Scientist: A proline stands out at this site, set in a target loop and surrounded by binder aromatics. The target is a DUF1579 domain-containing protein from Actinomycetes, possibly just one domain of it.

Target sequence: MSPSQHDFDFVFGRWSVRNRKLVDVTDPTCDEWVEFDAASEVGPVLSGLGHTDEMTVAAPADGGPPFIGFTLRLFDPADGTWRIWWSSTRAPGVLDTPVTGRFEGGRGVFEASDTIAGRPVDVRFEWLRDQPDRPTWQQSFSYDGGATWTMNWQMFFTRPQPS

The starting binder has 88 residues: MKKVEEMSDEEFLEMYRKLRKVRKKAMKKIVKEYKEKNGDFGEDFSAESYQKFLKLLIKEMIKEGKKVYKEFGVKDEYLESEVRKSLR

Here is the predicted structure of the unmutated complex.
Amino acid sequence: MSPSQHDFDFVFGRWSVRNRKLVDVTDPTCDEWVEFDAASEVGPVLSGLGHTDEMTVAAPADGGPPFIGFTLRLFDPADGTWRIWWSSTRAPGVLDTPVTGRFEGGRGVFEASDTIAGRPVDVRFEWLRDQPDRPTWQQSFSYDGGATWTMNWQMFFTRPQPS
Amino acid sequence: MKKVEEMSDEEFLEMYRKLRKVRKKAMKKIVKEYKEKNGDFGEDFSAESYQKFLKLLIKEMIKEGKKVYKEFGVKDEYLESEVRKSLR
């Protein structure tokens, strides 16, 4: 399959999102997980060359105020890649370093390099779309130049149930 | 005080575990204090209220994180950026 601006069309619309996330994704020794539910809404921008995803967590696991995560995805037709940025209500005014990558079949892999306390870390997003009505996303970090990866966050998407 | 880059991996991981503990405790403390003064977070929790909450939270996390860096004898040059990253 050739890369296209439609690679993420499966994700459009509204979702119920079950999250499983390490309590502190920036702590390489963290082994404590929390689970929480979110609602996501995804729509196109830039005539389909990009989209936005707003994910709302009404009751975060840490007891904090309602949380909104924001994702911007942009397709680059020049090289067939996507860039994906994150921001949230807990980090206003900034976007994370974007991850870059593409789908190959049902698996999309998107990576970036970043730092934690001045020490290098690699970030990986993975989308699984083999079941487009139940896609999954996960984040992993590598602290050894990509030799090993530690998953620290998963999202399991299902369409909202009618009330 | 030594720089973070001068720490052994084992010493760095030990300090980071304590930093995580104090950030978790800071969240619990600031949430409790906010609710005692203002009530539960409501559906209409404003952007202005959110920014005030974050300012208090980050200040507390930095304050408690500085104690951990001092305990280890390490300069806290990454503390604020790591606190902000932990919230993302």

Colleague: That proline is the target's P65. Every structure and outcome here is computed, with nothing measured. Edited residues are always the binder's, and each variant is compared with the reference, the best design so far.

Scientist: R20 in helix 1 lies against target D24 and salt-bridges to D27, while F53 in helix 2 rests on P65. How does predicted affinity change with R20K and F53Y?

Colleague: Predicted affinity falls. K20 pairs with D24 instead, and Y53 stays on P65, but binder Y50 loses its hydrogen bond to the target's P66 backbone. The added hydroxyl may suit the proline poorly, though neither edit is isolated.

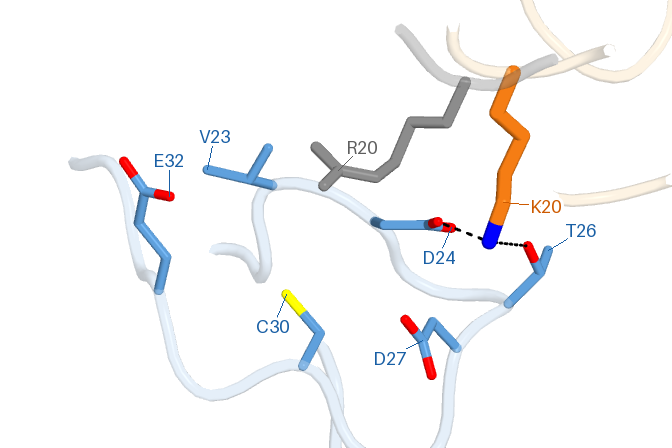
R20K near target D24 and D27, with the old side chain gray, the new one orange and target residues blue. The close-ups each come from a single predicted structure, whose polar contacts are dashed; the text counts only contacts that most of the models share.

Scientist: M27 in helix 1 touches target D62, and the loop residue F41 covers G64, P65 and P66. Would M27Y with F41S make the binder better?

Colleague: Probably not; it looks far worse. Y27 hydrogen-bonds to D62 and reaches G64, while S41 has no lasting contact. Either crowding by tyrosine or the missing phenyl ring could be responsible.

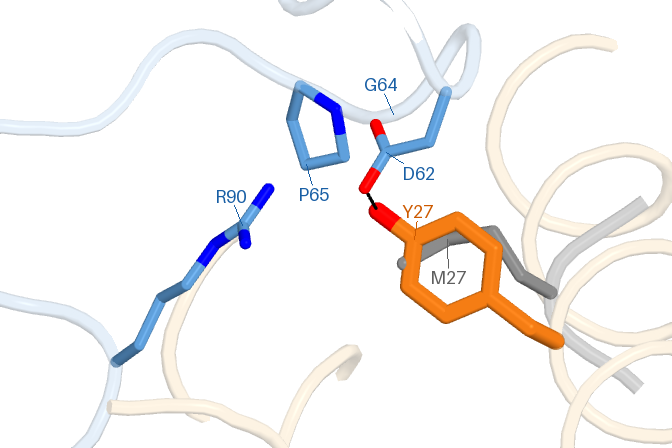
M27Y with target D62, G64 and P65.

Scientist: L13 in helix 1 sits on target P28 and T29. Is L13N with F41E, again replacing the ring over P65, a downgrade?

Colleague: No, a predicted lateral move. N13 keeps only T29, and E41 leaves the target. So F41 seems dispensable, which shifts suspicion for the previous loss toward M27Y.

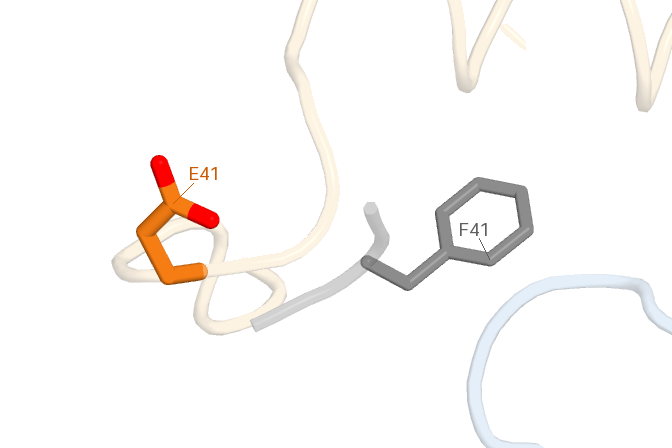
F41E, with the old binder laid onto the new pose and no target residue close enough to draw.

Scientist: V31 in helix 1 touches target G63, and Y78 in helix 3 lies on A117 and G118. Are V31L and Y78V likely to make the binder stickier?

Colleague: No, it is predicted to be much less sticky. L31 still meets G63, but V78 falls out of contact. Alanine and glycine leave a flat surface that plausibly needs a broad ring, although V31L may share the blame.

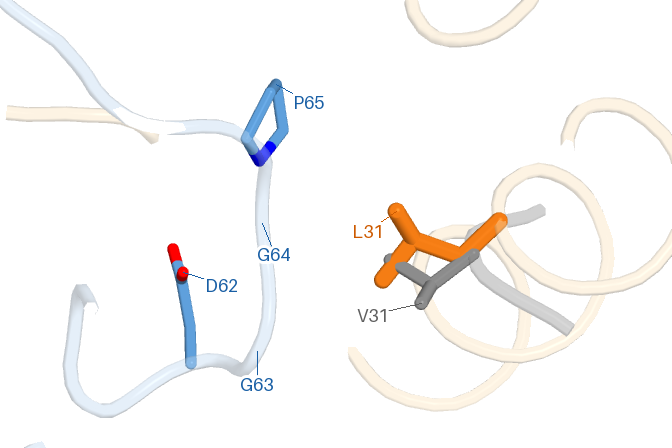
V31L with target D62, G63, G64 and P65.

Scientist: K85 in helix 3 salt-bridges to target D114 and hydrogen-bonds to the T115 backbone. What do K85N and R20G, which removes the partner of D27, do to predicted affinity?

Colleague: Predicted affinity holds steady. G20 only grazes D24, and N85 holds nothing consistently. Perhaps these salt bridges gain little over contact with water. It also makes F53Y the likelier problem in the first variant.

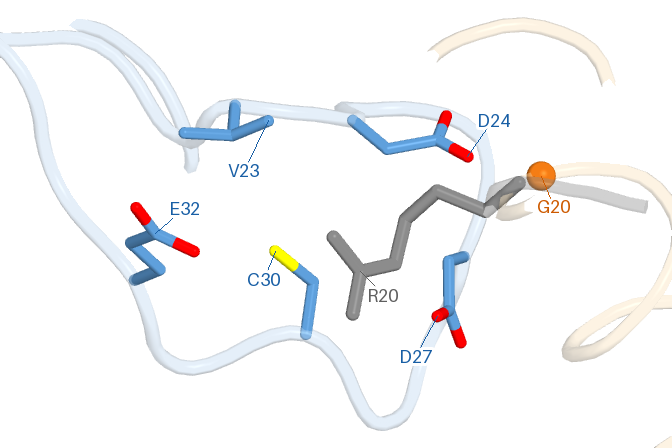
R20G with target D24, D27 and C30.

Scientist: The loop residue F45 touches target P65, and L87 in helix 3 just brushes S88 and R90. Would F45K with L87W improve the binder?

Colleague: Probably not; it looks worse. K45 shifts to P66 and I68, and W87's backbone hydrogen-bonds to target K21. Losing an aromatic partner for P65 may hurt, but so may the bulky tryptophan.

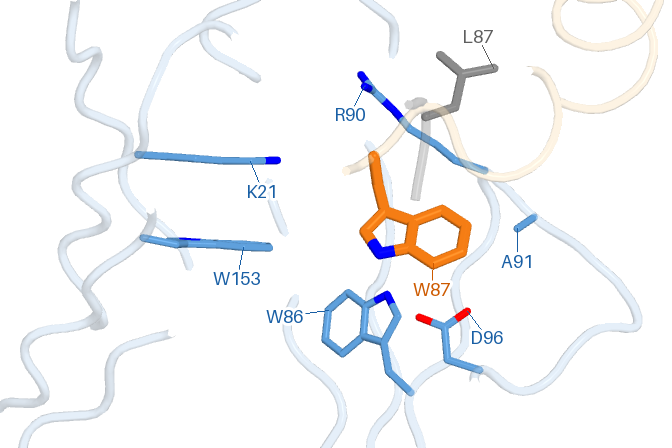
L87W with target K21, W86, R90 and A91.

Scientist: Should L13E with K35L count as a downgrade? L13 contacts target P28 and T29, and K35 in helix 1 scarcely reaches G63.

Colleague: No, the prediction is essentially level. Neither new side chain stays on the target, which suggests both positions are peripheral.

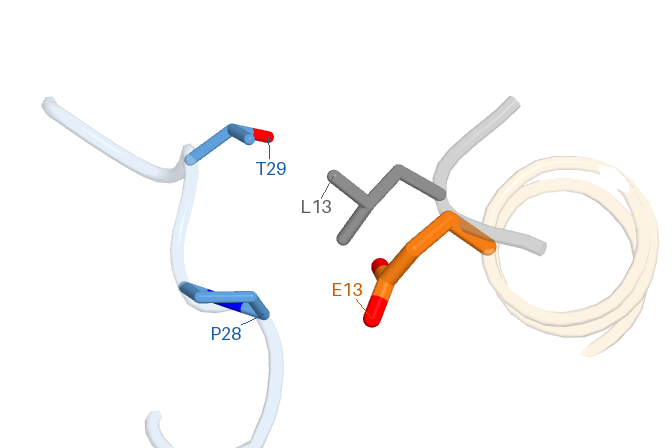
L13E with target P28 and T29.

Scientist: R17 in helix 1 leans on target T29, and F53 on P65. Is R17V with F53W likely to be stickier?

Colleague: No, likely less sticky. V17 hardly reaches the target. W53 spreads over G64 and P65, while binder F41 and Y50 each lose a contact with P66. Both larger rings at 53 accompany losses, so crowding is plausible, though unproven.

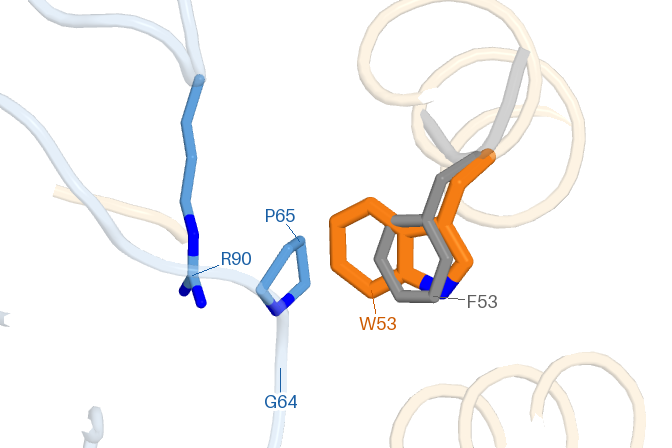
F53W with target G64, P65 and R90.

Scientist: S8, in a loop, has no regular target contact. E82 in helix 3 touches I116 and A117 and hydrogen-bonds to the A117 backbone. Describe the predicted effect of S8T with E82H.

Colleague: Predicted affinity rises, and both edits enter the reference. T8 stays clear of the target. H82 spans T26 and A117, hydrogen-bonding to T26, and binder Y16 gains a bond to the I116 backbone. Replacing an acid with a ring near the target's aspartates may help, but S8T's share is unknown.

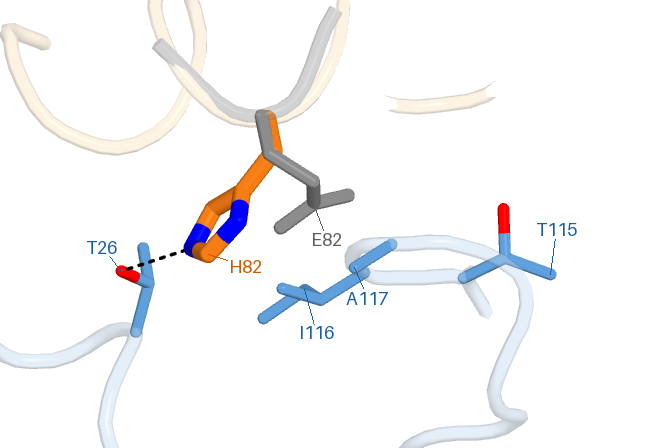
E82H with target T26, I116 and A117.

Scientist: L54 in helix 2 contacts target R90 and P92, and L87 now rests on R90. Would L54W with L87Q be better?

Colleague: Probably not; it looks unchanged. W54 keeps only R90, which Q87 merely skims, and binder Y50 loses P65 and its bond to T89. The contacts don't explain why that costs so little.

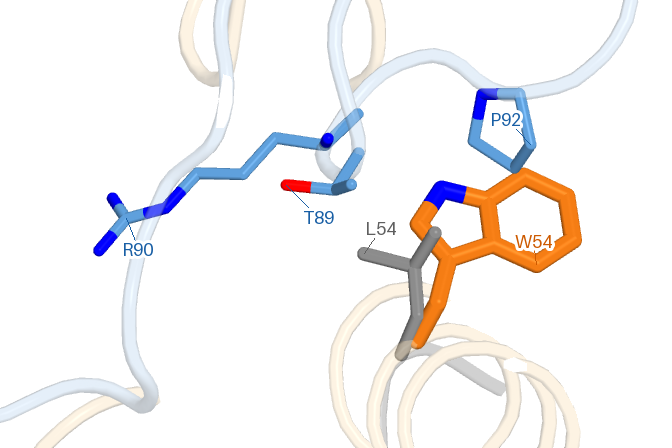
L54W with target T89, R90 and P92.

Scientist: S86 in helix 3 lightly touches target D24 and T26. The terminal R88 lies on A91 and salt-bridges to D96. Is S86A with R88L a step down?

Colleague: No, a sideways step in the predictions. A86 remains marginal. L88 sits against A91 and D96, its backbone bonding to target W86. Binder K85 picks up a salt bridge to D96, possibly compensating.

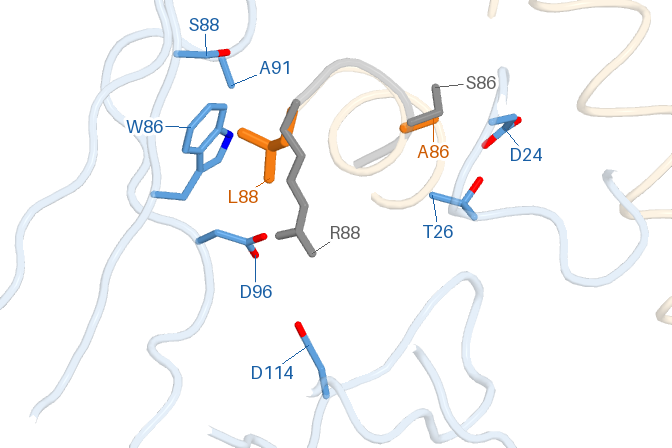
R88L and S86A with target D24, T26, W86, A91 and D96.

Scientist: R20 now touches target D24, D27 and C30, still salt-bridged to D27, and K35 is at the fringe of G63. Is R20E with K35L likely to be stickier?

Colleague: No, predicted binding is far weaker. E20 puts a negative charge beside D24, L35 is out of contact, and binder Y16 loses its bond to I116. Since K35L and R20G each appear in earlier level variants, repulsion is the likely cause.

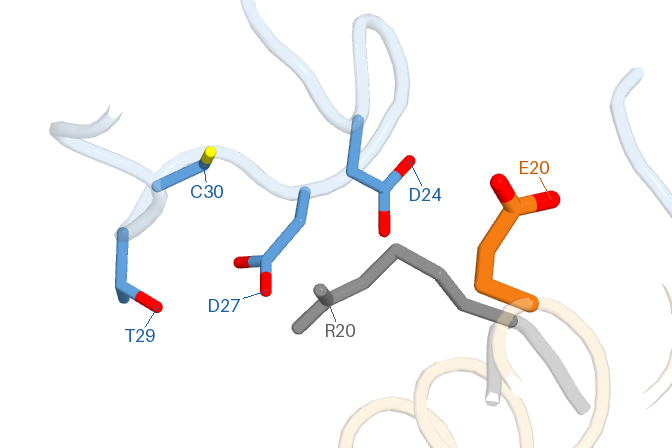
R20E with target D24, D27 and C30.

Scientist: How does predicted affinity respond to L13Q and R88N? They replace the leucine on target P28 and T29 and the arginine on A91 and D96.

Colleague: It stays about the same. Q13 retains T29, and N88 hydrogen-bonds to target W86, S88 and D96. Those bonds may simply substitute for the salt bridge.

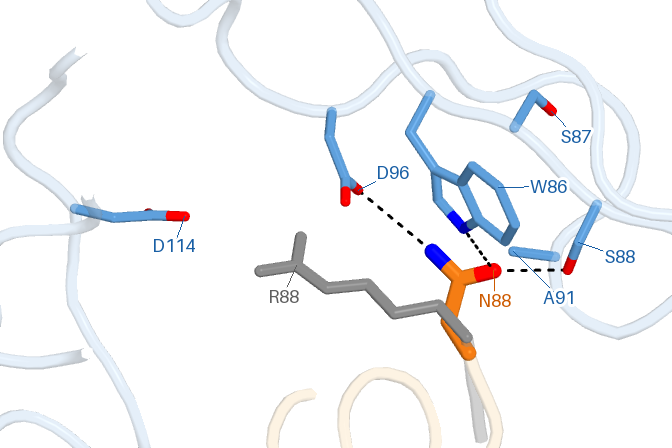
R88N with target W86, S88, A91 and D96.

Scientist: Would R20S with H82F make a better binder? R20 pairs with target D27, and H82 bonds to T26 and touches A117.

Colleague: Probably not; it appears equivalent. S20 hydrogen-bonds to D24, and F82 covers T26, I116 and A117. Ring packing at 82 may matter more than histidine's hydrogen bond, and 20 again tolerates a neutral residue.

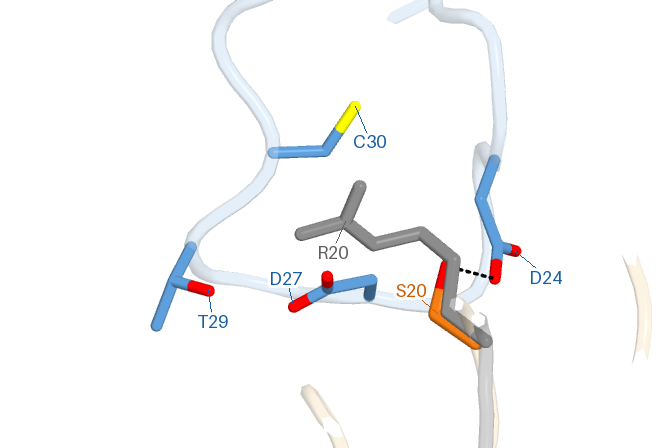
R20S with target D24, D27 and C30.

Scientist: In helix 1, Y16 contacts target D27, P28 and A117 and bonds to the I116 backbone, while R23 salt-bridges to D24. Is Y16R with R23K a downgrade?

Colleague: No, a predicted upgrade, and it becomes the reference. R16 hydrogen-bonds to the T26 backbone and lies against D27. K23 keeps the D24 bridge and adds a bond to T26. More positive charge plausibly suits this acidic loop, though the edits' shares can't be separated.

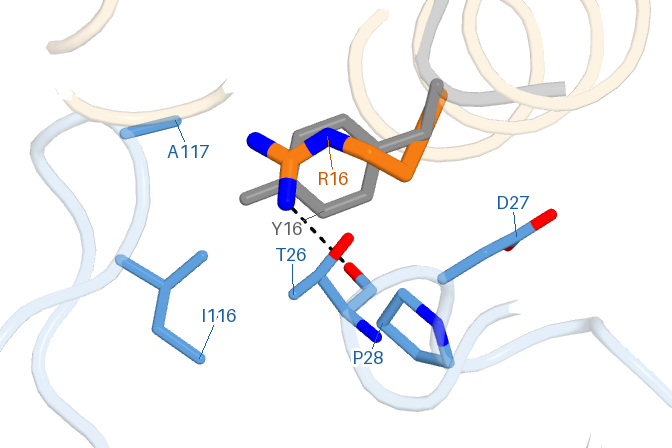
Y16R with target T26, D27, P28, I116 and A117.

Scientist: V31 touches target G63, and Y78 covers A117 and G118. Is V31K with Y78W likely to be stickier?

Colleague: No, likely less sticky. K31 bonds to the D62 backbone and W78 extends to T115, but binder Y50 loses its bond to P66. Extra bulk may disturb the fit. Positions 31 and 78 only ever change together, so either could be the sensitive one.

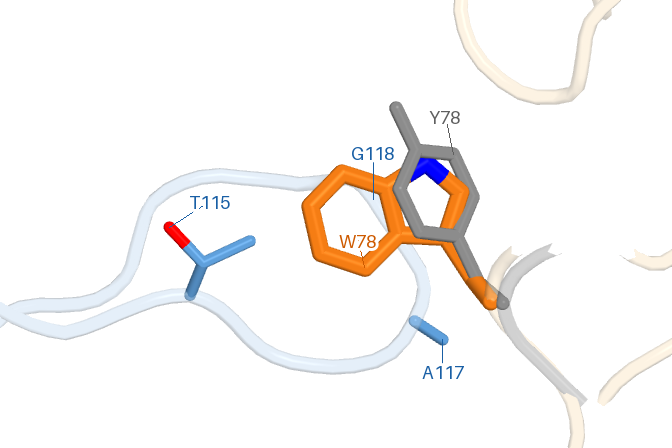
Y78W with target T115, A117 and G118.

Scientist: Which design is best overall?

Colleague: The one carrying S8T, Y16R, R23K and E82H. It is predicted to bind far better than the start, with a confidently modelled interface: MKKVEEMTDEEFLEMRRKLRKVKKKAMKKIVKEYKEKNGDFGEDFSAESYQKFLKLLIKEMIKEGKKVYKEFGVKDEYLESHVRKSLR

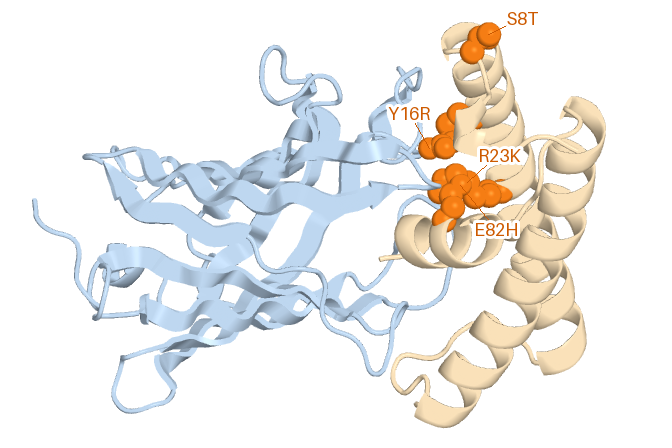
The final complex, target pale blue and binder pale orange, with side chains that differ from the start as orange spheres.

Scientist: What does this target want from a binder?

Colleague: At the target's acidic D24 to D27 loop, the predictions favor basic side chains at binder 16 and 23, and a histidine or phenylalanine at 82 spanning T26 and A117. Binder 20 accepts arginine, glycine or serine, but avoid an acid there.

Around target P65, they favor keeping binder F45, F53 and the unedited Y50, and avoiding larger residues at 27, 31 and 53. Over A117 and G118, they favor tyrosine at binder 78. Those preferences all rest on paired edits. Binder 13, 35 and 88 look permissive, and extra contacts alone don't ensure better predicted binding.